Varying a nanobody against an Actinomycetes peptidase

The target was an Actinomycetes peptidase, or possibly one domain of it: MQLPQWLARFNRHVTNPIQRIWAGWAPTFGILEHVGRKSGKHYRTPLSVFGTDEGVAILLTYGPDRDWLKNLTAAGTADMRRHGKTIRVTDPRVVPRDEAVARVRGPIRKVLARLPFEQAVLLRRV

The starting nanobody, numbered sequentially along its chain, was: EVQLVESGGGLVKPGGSLRLSCAASGFTSSIVIMAWFRQAPGKEREFVSAILLFGITIYVDSVKGRFTISRDNAKNSLYLQMNSLRAEDTAVYYCAALAIDLDTDKRSPYWGQGTLVTVSS

Predicted complex (target, then binder):
């Protein structure tokens, strides 16, 4: 498998919709590392992650009944890959959408406010 | 082997409709965006539509109201319903995906080979 080389170079050298789509949205995806409560196995889960003053907000677009959230809550803390770095997050709190939107930094907050989600998880960066 | 395979292109008269499909297979990375792009002869490739991990759809202005992007998670397929087709919609249409490798955090775009749509009287 490979990305066609001419396309990769094209994207690099041309300001175009391809670059705007990936550049605008790719940074909103982080990878949560969590440990199974029963199995003890390590899992990595890609999530929609937004920056807040104290840490991050994760959208619960499929609701709060998720294994990654249960694992994170049981452990109380976890590592997350975000923006090319590993950060440690703690104190998971499920909150209503309006509280999550109020805490998100920057212009992406206005986009988030229009998305159809009811809940998010707030996490504090250690 | 990672593959994106488009189908559904063809010749259609102005005002007609086509439904494009893209089957994704062989991904071990997590797909977080799927999209359609198109390239007309002699022109730069342009964005048409995208669907993101959490369901947001995005369209270029020239196709809003005429094209509808959708994804079937059960079939791992992406679709583009194209209605009210115009001559200027003639292009090779490419399926694209952005995937994240969960082990390395590598963010990689993937492309199909394209399917030709010709809108002609």
């Amino acid at each position: 498998m490979q990305l066609p080389q001419w396309l990769a170079r094209f994207n690099r050298h041309v300001t175009n919709p391809i670059q705007r789509i990936w550049a605008g949205w790719a940074p909103t995806f982080g990878i949560l590392e969590h440990v199974g409560r029963k199995s003890g196995k390590h899992y990595r889960t890609p999530l929609s992650v937004f920056g807040t003053d104290e840490g991050v907000a994760i959208l619960l677009t499929y609701g709060p009944d998720r294994d990654w959230l249960k694992n994170l809550t049981a452990a109380g803390t976890a590592d997350m890959r975000r923006h090319g770095k590993t950060i440690r997050v703690t104190d998971p709190r499920v909150v209503p959408r309006d509280e999550a939107v109020a805490r998100v930094r920057g212009p992406i907050r206005k986009v988030l406010a229009r998305l159809p989600f009811e809940q998010a998880v707030l996490l504090r960066r250690v | 082997e990672v593959q994106l395979v488009e189908s559904g292109g063809g010749l259609v008269k102005p005002g007609g409709s086509l439904r494009l499909s893209c089957a994704a297979s062989g991904f071990t990375s997590s797909i977080v965006i799927m999209a359609w792009f198109r390239q007309a002869p002699g022109k730069e490739r342009e964005f048409v539509s995208a669907i993101l991990l959490f369901g947001i759809t995005i369209y270029v202005d020239s196709v809003k109201g005429r094209f509808t992007i959708s994804r079937d998670n059960a079939k791992n397929s992406l679709y583009l319903q194209m209605n009210s087709l115009r001559a200027e919609d003639t292009a090779v249409y490419y399926c694209a995906a952005l995937a994240i490798d969960l082990d390395t955090d590598k963010r990689s775009p993937y492309w199909g080979q394209g399917t030709l749509v010709t809108v002609s009287s």

Every structure described here, and every gain, loss or tie in binding, is a computed estimate rather than a measurement.

The first candidate carried V32I, F54Q and P109K, and its predicted binding grew stronger. Where the binder's Phe54 had rested against target Ser48 and Thr61, Gln54 hydrogen-bonded to the backbone of Ser48 and Leu59, suggesting that this strand region welcomed a polar partner. Binder Lys109 bonded to the backbone of target Trp22, and Ile32 stayed on target Phe29. All three mutations passed into the current lead, their contributions unseparated.

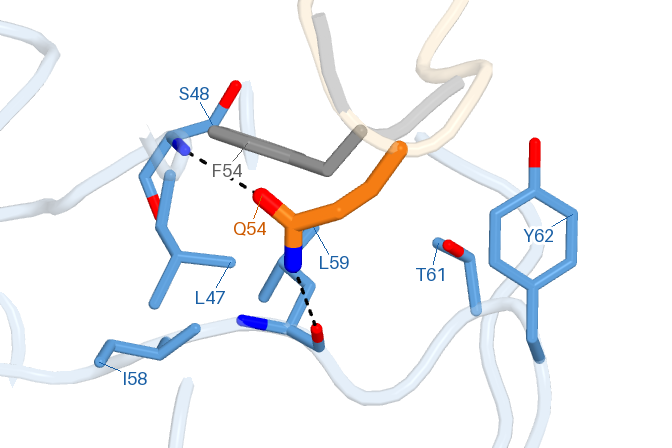
F54Q near target Ser48, Leu59 and Thr61, with the old side chain gray, the new one orange and target residues blue. Only one of the repeated predictions is pictured each time, with dashes for its possible hydrogen bonds; the text goes by what most predictions agree on, which may be fewer bonds.

Candidate I32F, L98F, L102I behaved as a compromised binder in the prediction. The bulkier Phe32 left target Phe29 without finding another partner. Ile102 kept target Ile31 but lost Pro46 and a backbone hydrogen bond to Arg44, perhaps because isoleucine branches closer to the main chain.

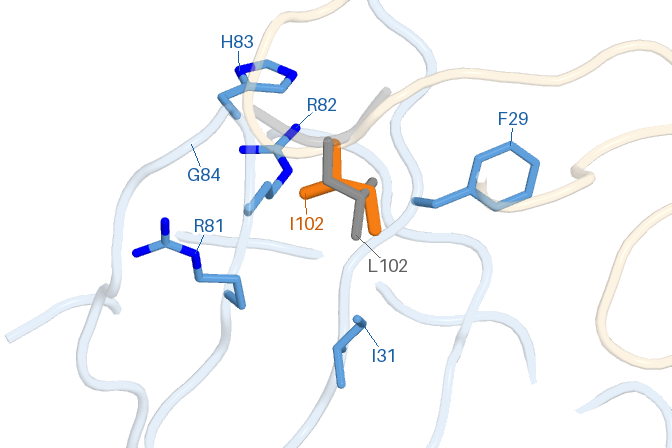
L102I near target Phe29, Ile31 and Arg81.

L53I, Q54D and R107K yielded a binder expected to grip less firmly than the current lead. Ile53 gave up leucine's backbone bond to target Ser48. The shorter Asp54 bonded to that serine but lacked glutamine's bonds to the target backbone, a plausible cost.

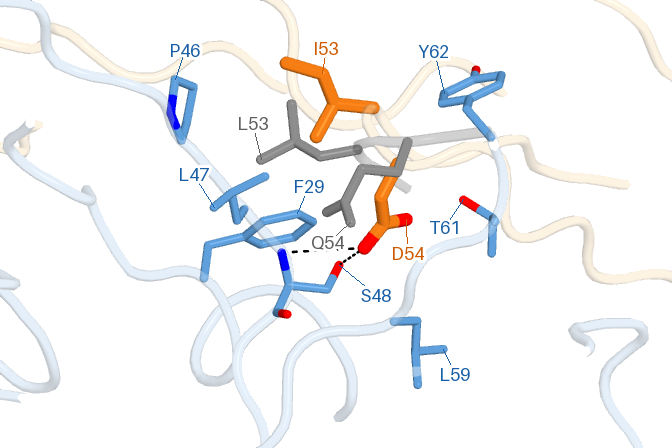
Q54D and L53I near target Pro46, Ser48 and Thr61.

For I32F, Q54I and K109F, modelled binding weakened. This time Phe32 nestled among the target's Trp22, Trp25 and Phe29, but the nonpolar Ile54 and Phe109 side chains could not hydrogen-bond to its backbone. The added packing apparently did not compensate.

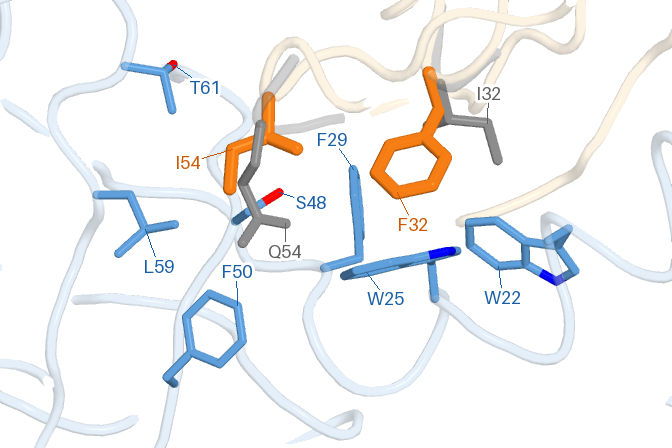
Q54I and I32F near target Trp22, Trp25, Phe29 and Ser48.

Candidate I33T, A97V, D105G was computed to be about equivalent to the current lead, which stayed. Thr33 still met target Trp22, while binder positions 97 and 105 only grazed the target before and after, so probably little was at stake.

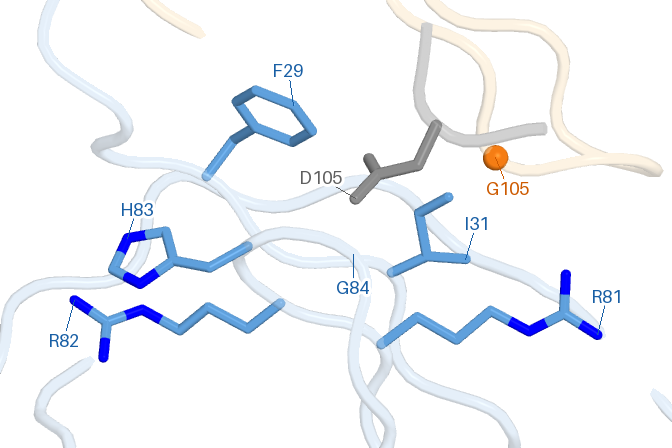
D105G near target Ile31 and Arg81.

I58M, A97V and L98M gave a binder predicted to hold about as firmly, and were not kept. Met58 retained target Val111 and traded Ile18 for Trp25, while Met98 remained on target Trp22. Flexible, greasy methionine seemed an adequate substitute at both sites.

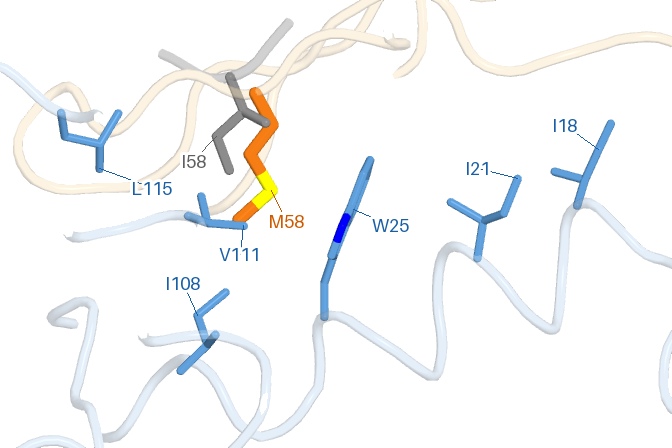
I58M near target Ile18, Trp25 and Val111.

With L52M and D103L, predicted binding strength shrank. Met52, like the leucine before it, hardly reached the target. Leu103 removed a salt bridge to target Arg44 and offered almost no packing in return, and the binder's Asp61 also lost its bridge to target Arg114.

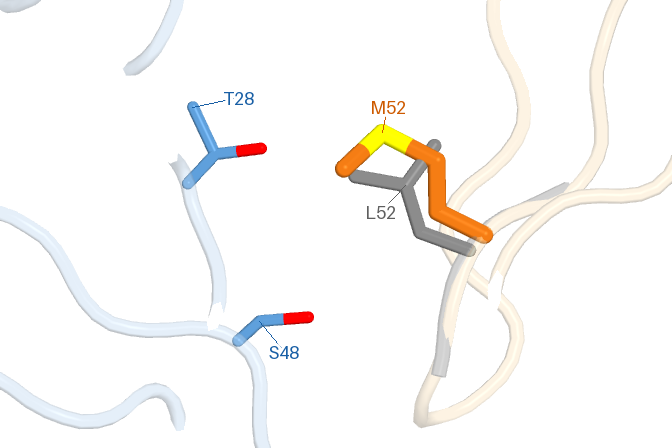
L52M near target Thr28 and Ser48.

Candidate L53F, G55S, D103N was modelled as a poorer binder. Phe53 spread onto target Phe29, Ser55 bonded to target Thr61, and Asn103 reduced the salt bridge with target Arg44 to a hydrogen bond. As the pose shifted, binder Gln54 lost its bonds to the target backbone, possibly outweighing the gains.

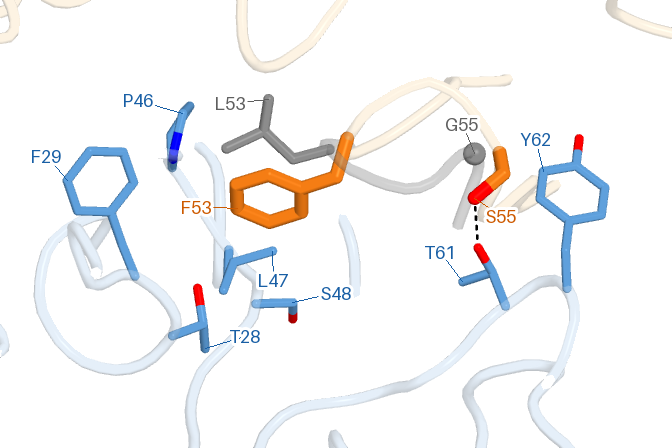
L53F and G55S near target Phe29, Thr61 and Tyr62.

I58L and K109P produced a firmer predicted grip, and this candidate became the current lead. Position 58 moved from target Ile18 and Val111 to the broad ring of Trp25. The restored Pro109 sat against target Asn16, giving up lysine's bond to the Trp22 backbone. Binder Ile33 also gained target Ile18 and Ile21, so the benefit may have come from resettling against that hydrophobic helix.

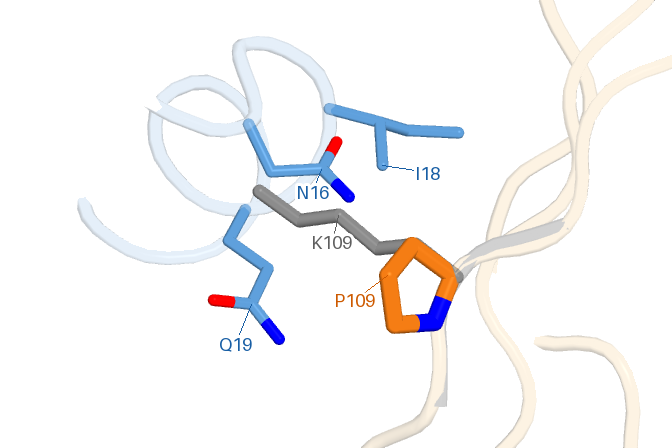
K109P near target Asn16, Ile18 and Gln19.

For I32T, G55S and L58W, computed binding fell. Neither Thr32 nor Ser55 held a steady contact, whereas Ile32 had touched target Trp22 and the Gly55 backbone had bonded to target Tyr62. The nanobody adopted a different pose, with its large Trp58 on target Pro27 and Ile108 instead of Trp25.

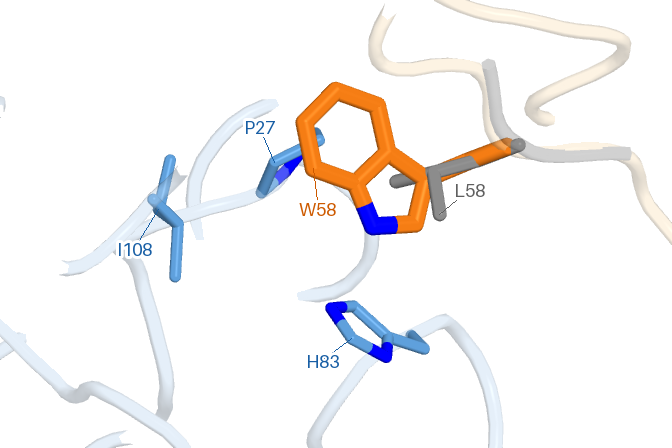
L58W near target Pro27 and Ile108.

Candidate I56W, I100P was predicted to be severely compromised. Ile56 had fitted among target Trp25, Leu59 and Leu115, and Ile100 had leaned on target Phe29. The variant could not be placed reliably, so crowding by tryptophan and distortion of CDR3 by proline are only guesses.

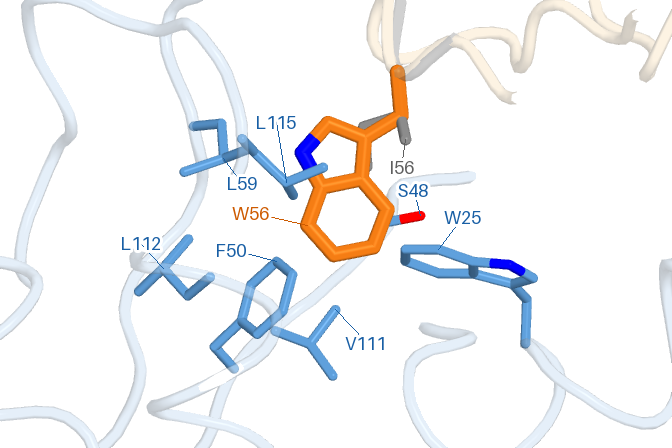
I56W laid onto the earlier pose, near target Trp25, Leu59 and Leu115.

G55F, A96W and I100F yielded a binder expected to grip far less firmly. Aromatic rings replaced a glycine beside target Tyr62, an alanine near target Ile18 and an isoleucine on target Phe29. Excess bulk was a possible cause, but no trustworthy pose emerged to show it.

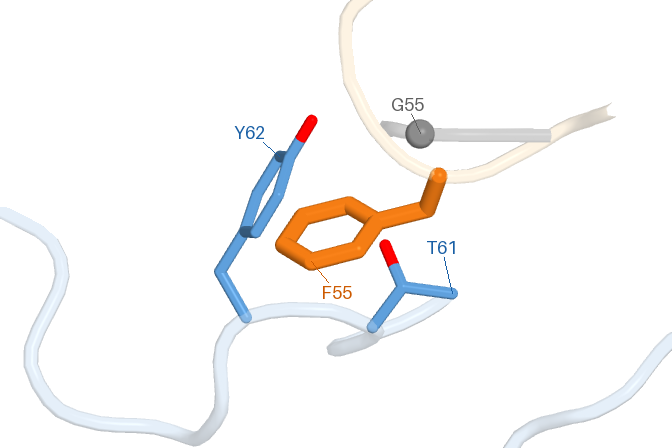
G55F laid onto the earlier pose, near target Thr61 and Tyr62.

With G55I, D103N and D105Y, predicted binding strengthened, and all three joined the current lead. In place of glycine's backbone bond, Ile55 packed into a largely hydrophobic patch formed by target Leu59, Thr61, Leu115, Pro116 and Phe117. The salt bridges to target Arg44 and Arg81 disappeared, but binder Tyr105 lay against Ile31 and Arg81. The new packing apparently outweighed the lost charge pairs, though no mutation was tested alone.

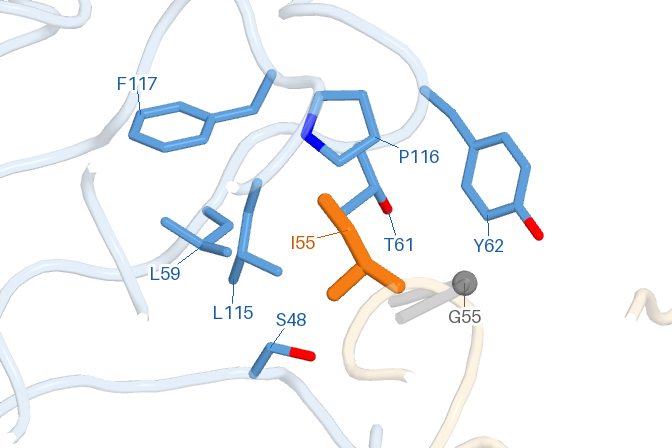
G55I among target Leu59, Thr61, Leu115, Pro116 and Phe117.

Candidate L53I, N103D, Y105E came out as a weaker binder in the prediction. Leu53 had spanned target Phe29, Pro46, Leu47 and Ser48, whereas Ile53 reached only Phe29. Asp103 barely engaged, and salt bridges from Glu105 to target Arg44 and Arg81 did not rescue the candidate.

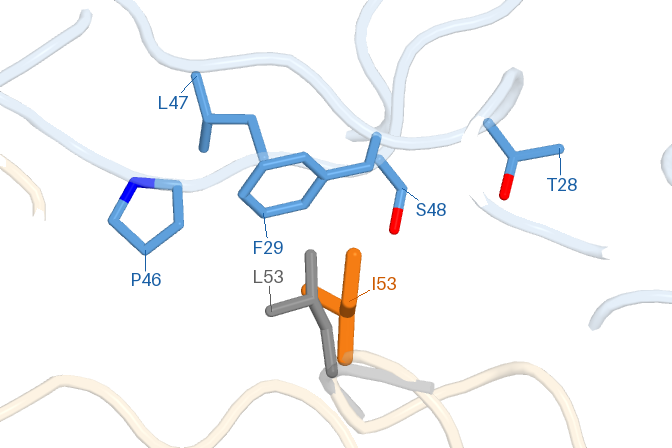
L53I near target Phe29, Pro46, Leu47 and Ser48.

S30V, Y105E and R107Y loosened the modelled grip. Locally they looked helpful: Val30 reached target Pro46, Glu105 again paired with target Arg44 and Arg81, and Tyr107 added a hydrogen bond to target Trp22. Those contacts did not explain the decline, although binder Ile33 and Leu52 both came away from target Phe29, as in the previous candidate.

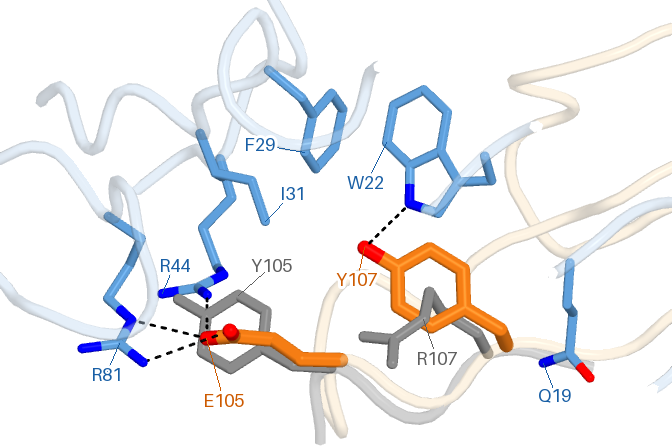
Y105E and R107Y near target Trp22, Arg44 and Arg81.

For S30A, L52K and R107I, predicted binding dropped sharply. Ala30 stayed peripheral, and Ile107 remained on target Trp22. Leu52 had lain against target Trp25 and Phe29, while Lys52 left Phe29 and hydrogen-bonded to Thr28 and the Trp25 backbone. Bringing a charge into this aromatic patch may have cost more than those bonds repaid.

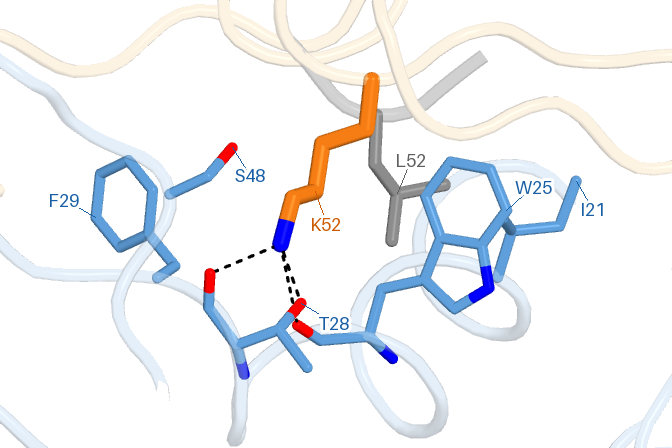
L52K near target Trp25, Thr28 and Phe29.

Candidate L52D, I55G, P109G was computed to be an impaired binder. Asp52 put a charge against target Trp25 and Phe29, Gly55 vacated the patch around target Leu115, and Gly109 left target Asn16. The whole pose changed, making blame hard to assign.

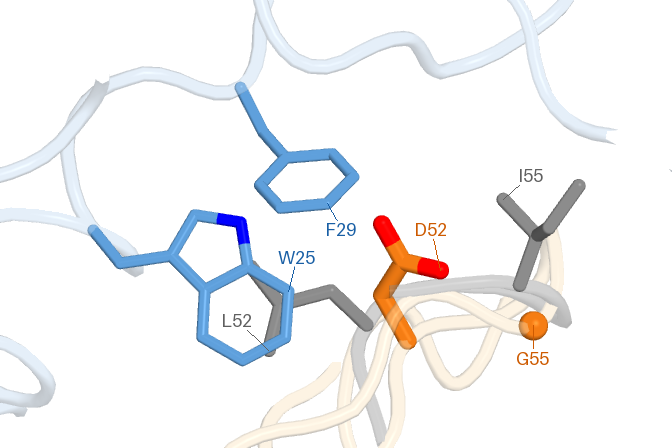
I55G and L52D with target Trp25 and Phe29.

The best design overall was therefore the candidate that added G55I, D103N and D105Y to the retained V32I, F54Q and I58L. It had a confidently modelled interface and was predicted to bind far better than the start.

Its sequence was: EVQLVESGGGLVKPGGSLRLSCAASGFTSSIIIMAWFRQAPGKEREFVSAILLQIITLYVDSVKGRFTISRDNAKNSLYLQMNSLRAEDTAVYYCAALAIDLNTYKRSPYWGQGTLVTVSS

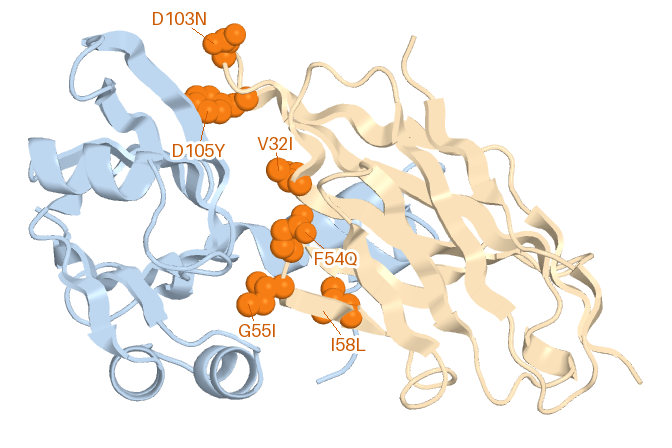
The final complex, with the target pale blue, the binder pale orange and side chains that differ from the start as orange spheres.

Against this target, the predictions favor a broad hydrophobic surface of medium-sized aliphatic side chains. The binder's Ile32, Ile33, Leu58 and Leu98 together cover the target's helical Ile18, Ile21, Trp22 and Trp25. In CDR2, they favor leucine at 52 and 53 against target Phe29, and isoleucine at 55 and 56 around target Leu115. Glutamine is favored at 54, although its early backbone bonds had given way to packing on target Tyr62 in the best design. In CDR3, Leu102 and Tyr105 cover target Ile31 and the nearby arginines, while Pro109 meets target Asn16.

The predictions disfavor charge at binder position 52, isoleucine or phenylalanine at 53, phenylalanine or threonine at 32, and large rings at 55, 56 or 58. They also disfavor trading Tyr105 for glutamate, despite its salt bridges. Because the mutations always came in groups, each of these preferences remains an inference.